The surface covered by this nanobody lay on an SgcJ/EcaC family oxidoreductase from Streptomyces phaeochromogenes, where a helical stretch rich in aromatic side chains meets neighbouring strands and a short loop. All structures and effects on binding described here were computed, so they are plausible estimates rather than measurements.

Target sequence: MGSAGSALPQLKRLIQRQADAWNRGDGTAFANTYAEDAEFITFDGTHLRGRPEMARNFQIYFDHYTKGTRLVFTKVPVTLRYPTPTTAVMITNGCVANPGEPECRPDSHSVQTYVAAHRERGWELVSFQNTRVQNLLPPPRT

Starting nanobody: QVQLQESGGGLVQPGGSLRLSCAASGTTSFILDMGWYRQAPGKERELVASIGPFGGTKYAESVEGRFTISRDNVKNTLYLQMNSLKPEDTAMYYCRDNVKGSWGQGTQVTVSS

Backbone model:
Amino acid sequence: MGSAGSALPQLKRLIQRQADAWNRGDGTAFANTYAEDAEFITFDGTHLRGRPEMARNFQIYFDHYTKGTRLVFTKVPVTLRYPTPTTAVMITNGCVANPGEPECRPDSHSVQTYVAAHRERGWELVSFQNTRVQNLLPPPRT
Amino acid sequence: QVQLQESGGGLVQPGGSLRLSCAASGTTSFILDMGWYRQAPGKERELVASIGPFGGTKYAESVEGRFTISRDNVKNTLYLQMNSLKPEDTAMYYCRDNVKGSWGQGTQVTVSS
């Protein structure tokens, strides 16, 4: 049973590897920070299943859409809880910065939920969901 | 096998707006990278805007700030909101699945007074 110690050191290493892979545009390295059977949900509802699908999507994104952005984790963790001895739920805050800019893009601030499982080789990320913080306008008064 | 159907083109005055739609059918899969292209008479077909994974977008310089690409991944429908239209925007507009290289049949946009 691998539930006696904190998951936080291993999760922080995985998250640092995610940022490193993002910053160099490596879709395979990014996907490899997740379990082979992981579920990945982006802020726009895109649902990716497993490493091959994640790697393909991230590589298209990095090659054609990001122009060298940096992934920034602004709080790790906001919350870390253990619903069972072998399950961790971690909430983080993050954002994306343009090349050469110290501040994140204002529209990129987001909240992440990670689910991790303790398996034979340690803690693995098995689920991810991202929510982008939005300034929602109220509906018109009728 | 993917079929793309554009709609929403028409005649509009300079300064006006149009919204193009492209419905994708013949696939059960999410389309990773889609774009709008246009071709004016006597000119090469050019990229107008594309949208990829995770809301990534690109725009031609000539339309940036005036056009907005978006999509509904549940409905497999691509949109192009065109504001502040100019006569230079007159062209046949095509939807494309950038992964498989499939094209729609096009919808005409004409901007004239």

Residues are numbered sequentially along each chain, without an antibody scheme. In the binder's CDR2, Phe54 initially sat among target Thr42, Leu48, Asn57, Phe58 and Tyr61, while Pro53 lay against target Asn57, Ile60, Tyr61 and Tyr65. Binder Asp33 and Ser50 hydrogen-bonded to that last tyrosine, and binder Lys58 leaned on it. In CDR1, Phe30 met target Thr46, and Leu32 met target Arg56, Asn57 and Ile60.

## Round 1: G56D

Judged against the starting design, G56D conferred greatly diminished predicted binding. Gly56 in CDR2 had only grazed target Tyr61 and Tyr65, and the mutant could not be placed reliably. A negative charge may have been costly beside those rings. The mutation was dropped.

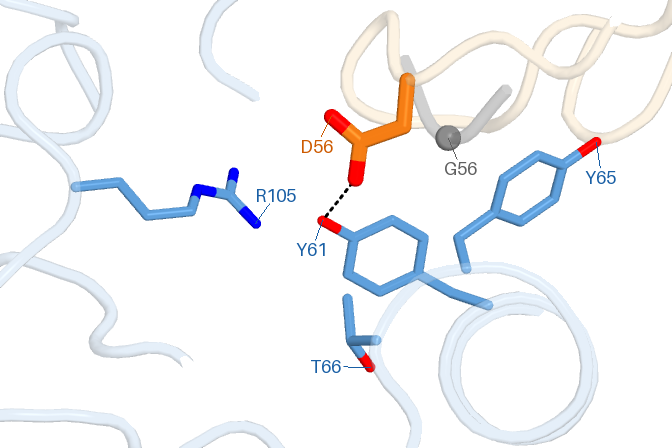
G56D is shown near target Tyr61 and Tyr65, with the old residue gray, the new one orange and target residues blue. Here and below, any dashes link polar atoms that lie close in one sampled model; the text goes by what most predictions agree on, which may be fewer bonds.

## Round 2: V99E

Once V99E was made, the modelled interaction was strengthened. Neither residue at this CDR3 position touched the target consistently, so direct contacts did not explain the gain. Elsewhere, binder Leu32 traded target Arg56 and Ile60 for Thr46, binder Ser50 settled against target Tyr65, and binder Pro53 lost target Tyr61. This became the working design.

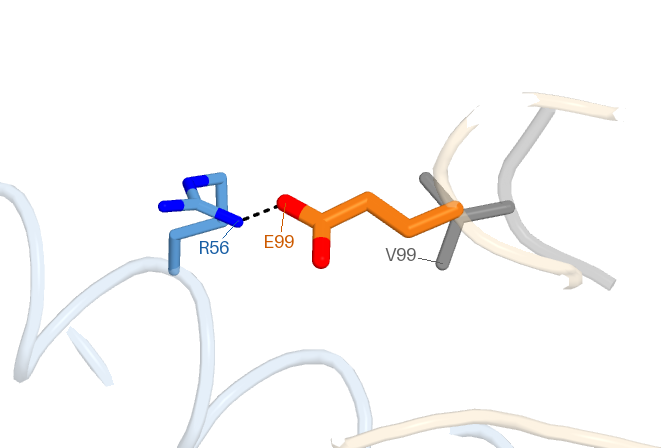
V99E is shown with target Arg56.

## Round 3: S29D, F30N and I51L

With S29D, F30N and I51L introduced, predicted affinity rose. In CDR1, Phe30 had by now no stable contact, whereas Asn30 hydrogen-bonded to target Glu53 and the backbone of His47. Binder position 29 stayed free of steady contacts, and position 51 still only brushed target Tyr65. Binder Asp33, Pro53 and Phe54 gained packing along the helix. No single mutation could be credited, and all three were carried forward.

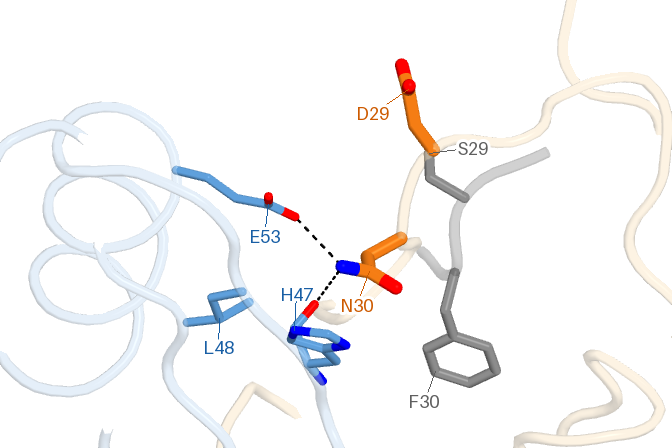
F30N and S29D are shown with target His47, Leu48 and Glu53, the earlier binder overlaid on the new pose.

## Round 4: L32I, S50G and G56D

Compared with the working design, L32I, S50G and G56D together gave much weaker predicted binding. Binder residue 32 moved from target Thr46 to Arg56 and Ile60, Gly50 gave up the serine's hydrogen bond to target Tyr65, and binder Asp56 pressed against target Tyr61 and Tyr65. Binder Lys100 also approached the like-charged target Arg56. The lost hydroxyl and the carboxylate against the rings were plausible but unseparated causes. The set was discarded.

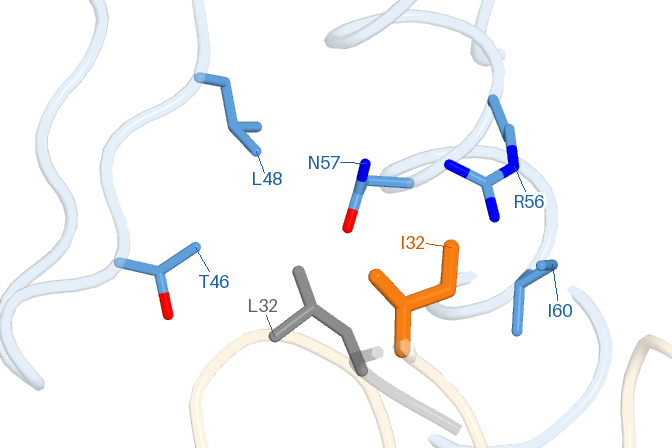
L32I is shown with target Thr46, Arg56, Asn57 and Ile60.

## Round 5: P53G

Once P53G was made, the computed interaction was severely undermined. The binder's proline had fitted against target Asn57, Ile60, Tyr61 and Tyr65, while glycine scarcely reached Tyr61. Removing the ring probably cost both a matching shape and backbone restraint in CDR2. Pro53 stayed.

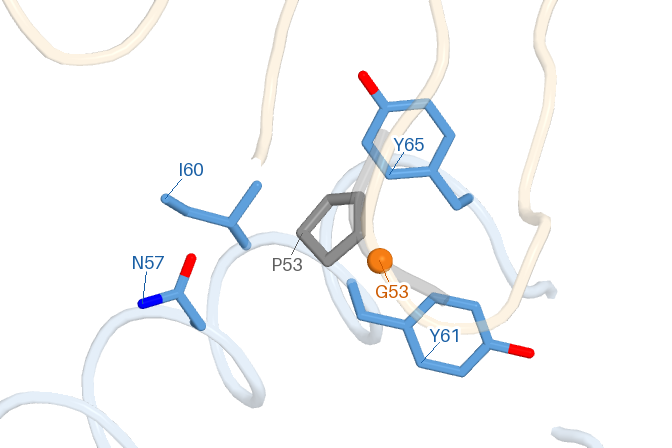
P53G is shown with target Asn57, Ile60, Tyr61 and Tyr65.

## Round 6: L51V, G55P and E99D

With L51V, G55P and E99D introduced, expected affinity fell sharply. Binder Leu51 and Gly55 had lightly touched target Tyr65 and Phe43 respectively, and binder Glu99 by now rested on target Ile60. No dependable pose emerged for the mutant. Proline may have distorted CDR2, though the shortened side chains could also have mattered. None was kept.

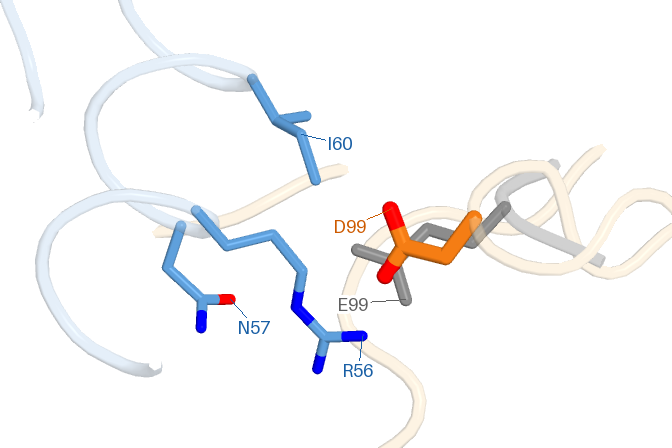
E99D is shown with target Arg56, Asn57 and Ile60.

## Round 7: G56N

Judged against the working design, G56N conferred essentially no change in predicted binding. Asparagine lay against target Tyr61 and Tyr65, which glycine had hardly reached, but binder Asn30 lost its hydrogen bonds. Tolerance of this neutral counterpart suggested that aspartate's charge had been the problem in round 1, although the backgrounds differed. Gly56 was retained.

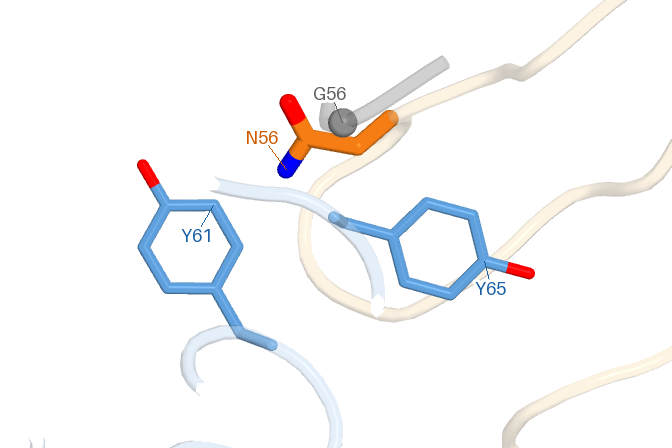
G56N is shown beside target Tyr61 and Tyr65.

## Round 8: G56L

Once G56L was made, the modelled interaction was preserved at about its previous level. Leucine also covered target Tyr61 and Tyr65, and the backbone of binder Gly52 gained a hydrogen bond to Tyr65, while binder Asn30 again lost its bonds. There appeared to be room for an uncharged side chain, without net benefit. The working design stood.

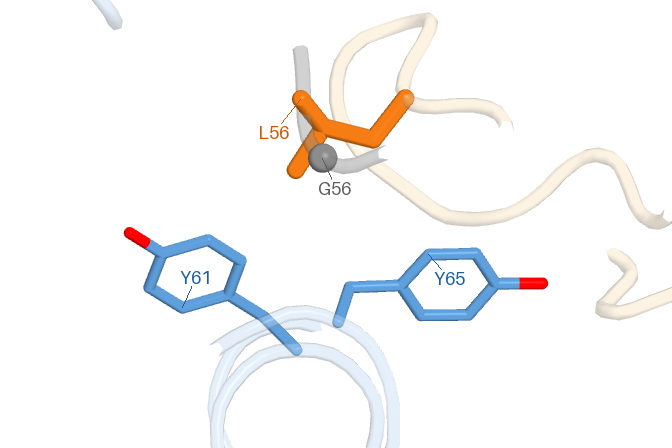
G56L is shown beside target Tyr61 and Tyr65.

## Round 9: F54Y, T57D and E99I

With F54Y, T57D and E99I introduced, predicted affinity dropped steeply. Binder Phe54 had filled the site between strands and helix, Thr57 had skimmed target Tyr65, and Glu99 had contacted target Ile60. The mutant's placement was too uncertain to tell whether the added hydroxyl or either charge change was responsible. All were set aside.

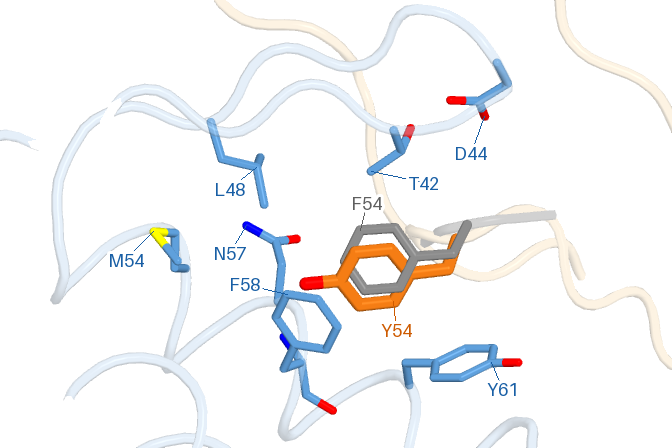
F54Y is shown with target Thr42, Leu48, Phe58 and Tyr61, the variant overlaid on the earlier pose.

## Round 10: N30K

Relative to the working design, N30K left computed binding about the same. The hydrogen bonds to target His47 and Glu53 gave way to glancing contacts with Gly45, Thr46 and His47, implying that those bonds contributed little. The lysine was not adopted.

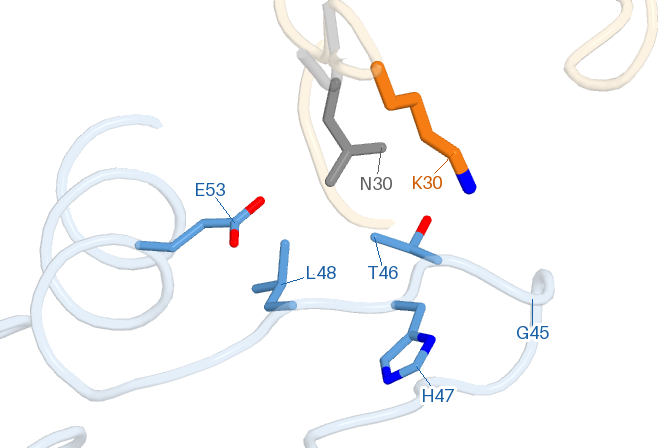
N30K is shown with target Gly45, Thr46, His47 and Glu53.

## Round 11: P53F

Once P53F was made, the predicted interaction was greatly weakened. Proline's seat on the target helix gave way to no credible bound arrangement. Phenylalanine, though hydrophobic, presumably could not reproduce the compact ring or its hold on the backbone. The mutation was dropped.

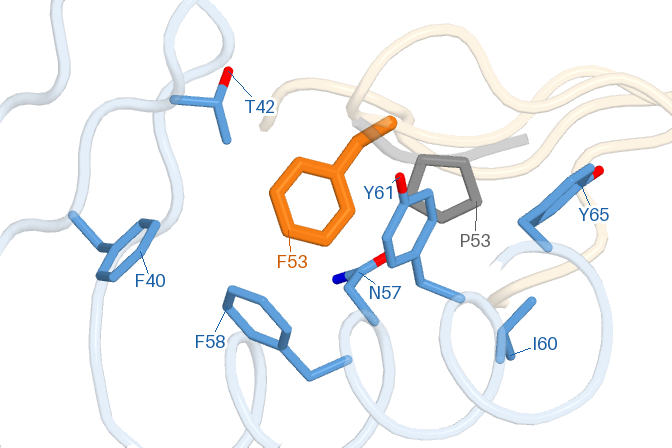
P53F is shown with target Asn57, Ile60, Tyr61 and Tyr65.

## Round 12: F54Y

With F54Y introduced alone, modelled affinity held roughly steady. The ring kept target Thr42, Phe58 and Tyr61 but exchanged Leu48 and Asn57 for Trp22 and Phe43. The site seemed to accommodate the hydroxyl through altered packing in this background. Phe54 remained in the working design.

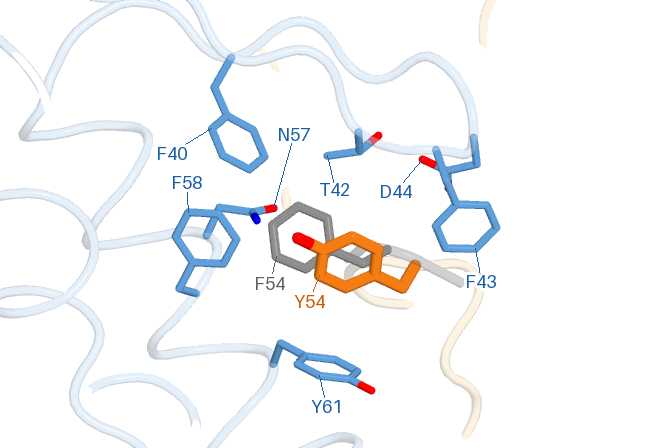
F54Y is shown with target Thr42, Phe43, Phe58 and Tyr61.

## Round 13: L32I

Judged against the working design, L32I conferred improved predicted binding. The CDR1 leucine had touched target Thr46 and Asn57, whereas isoleucine lay along Arg56, Asn57 and Ile60. Binder Asn30 swapped its earlier bonds for a backbone hydrogen bond to target Arg56, the Gly52 backbone bonded to target Tyr65, and Phe54 reached target Thr46. Branching nearer the backbone may have seated the loops better. The mutation was carried forward, and its result pointed to S50G, G56D or both as the liability in round 4.

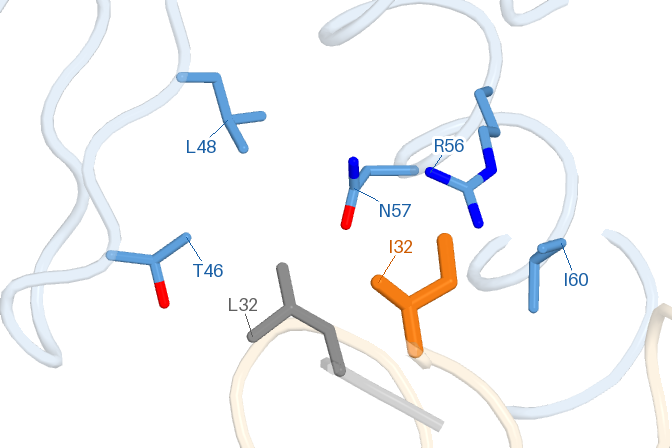
L32I is shown with target Thr46, Arg56, Asn57 and Ile60.

## Round 14: P53L

Once P53L was made, the computed interaction was undermined. The binder shifted, with residue 53 leaving target Ile60 and Tyr65 for Thr46, Leu48 and Phe58. Binder Asp29 gained a salt bridge to target Arg49, but Ile32 lost target Arg56 and Ile60. The new contacts apparently did not repay the looser hold on the helix, and proline was retained.

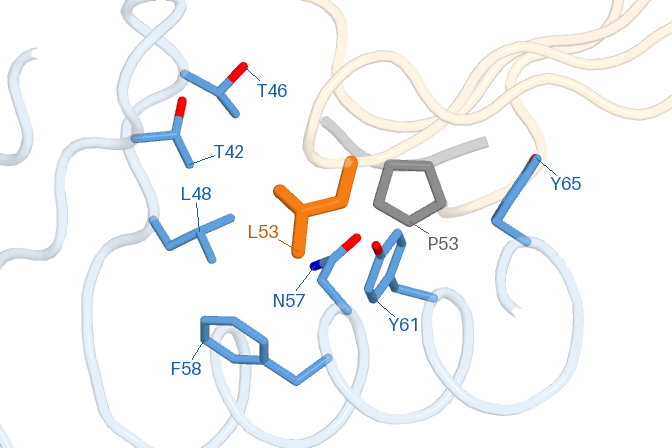
P53L is shown with target Thr46, Leu48, Asn57, Phe58 and Tyr61.

## Round 15: F54Y

With F54Y introduced into the design carrying Ile32, predicted affinity fell heavily. Tyrosine gained target Phe43 but lost Thr46, Leu48 and Asn57, and the bond from binder Gly52 to target Tyr65 disappeared. Because the same mutation had been neutral with Leu32, the newer seating probably left less tolerance for the hydroxyl. It was discarded.

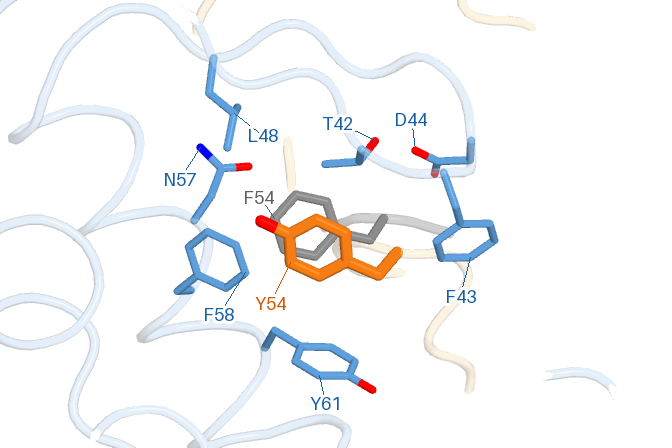
F54Y is shown with target Thr42, Phe43, Leu48, Phe58 and Tyr61.

## Round 16: P53V

Against the working design, P53V conferred much poorer predicted binding. Proline's helix contacts were replaced by no trustworthy pose. Since valine is similar in size, ring geometry and backbone restraint seemed more important than bulk. Pro53 was kept.

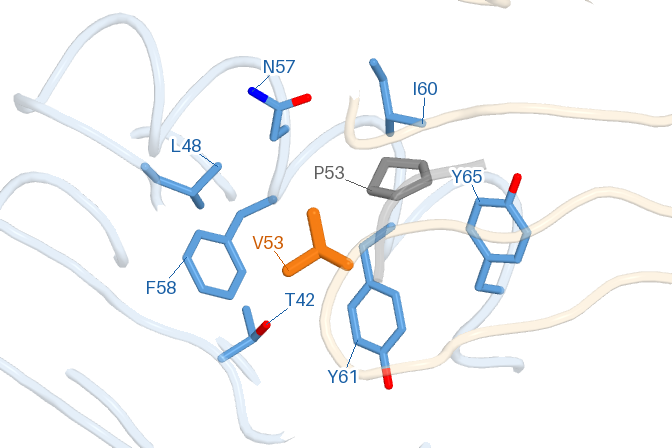
P53V is shown with target Asn57, Ile60, Tyr61 and Tyr65.

## The resulting design

The best design carried S29D, F30N, L32I, I51L and V99E. It was predicted to bind far better than the start, with a confidently modelled interface.

Final sequence: QVQLQESGGGLVQPGGSLRLSCAASGTTDNIIDMGWYRQAPGKERELVASLGPFGGTKYAESVEGRFTISRDNVKNTLYLQMNSLKPEDTAMYYCRDNEKGSWGQGTQVTVSS

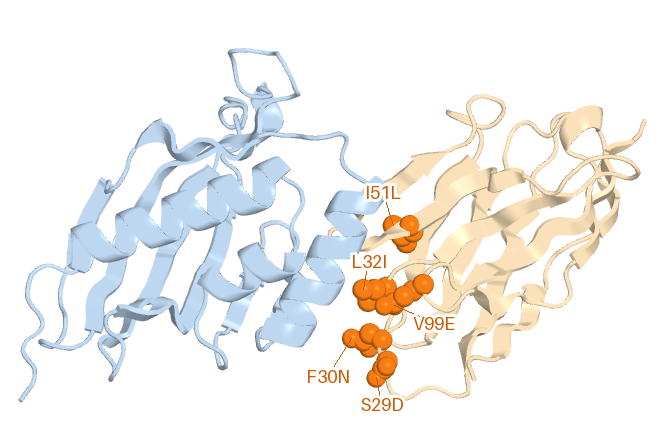
The whole complex is shown with the target pale blue, the binder pale orange and the mutated side chains as orange spheres.

## What the target favored

The predictions favored a CDR2 core of proline at 53 against the target helix and phenylalanine at 54 between helix and strands, supported by isoleucine at 32 along target Arg56, Asn57 and Ile60. Target Tyr65 was ringed by hydrogen bonds from binder Asp33, Ser50 and the Gly52 backbone, with binder Lys58 covering it and target His64, though none of these was tested alone. Glutamate was preferred to valine at binder position 99, and ultimately formed a salt bridge with target Arg56.

Binder position 30 tolerated lysine, and 56 tolerated asparagine or leucine, at least before L32I. The predictions argued against replacing Pro53, placing aspartate at 56, or pairing Tyr54 with Ile32. Removing the Ser50 hydroxyl and putting proline at 55 were also suspect, but were tried only alongside other mutations.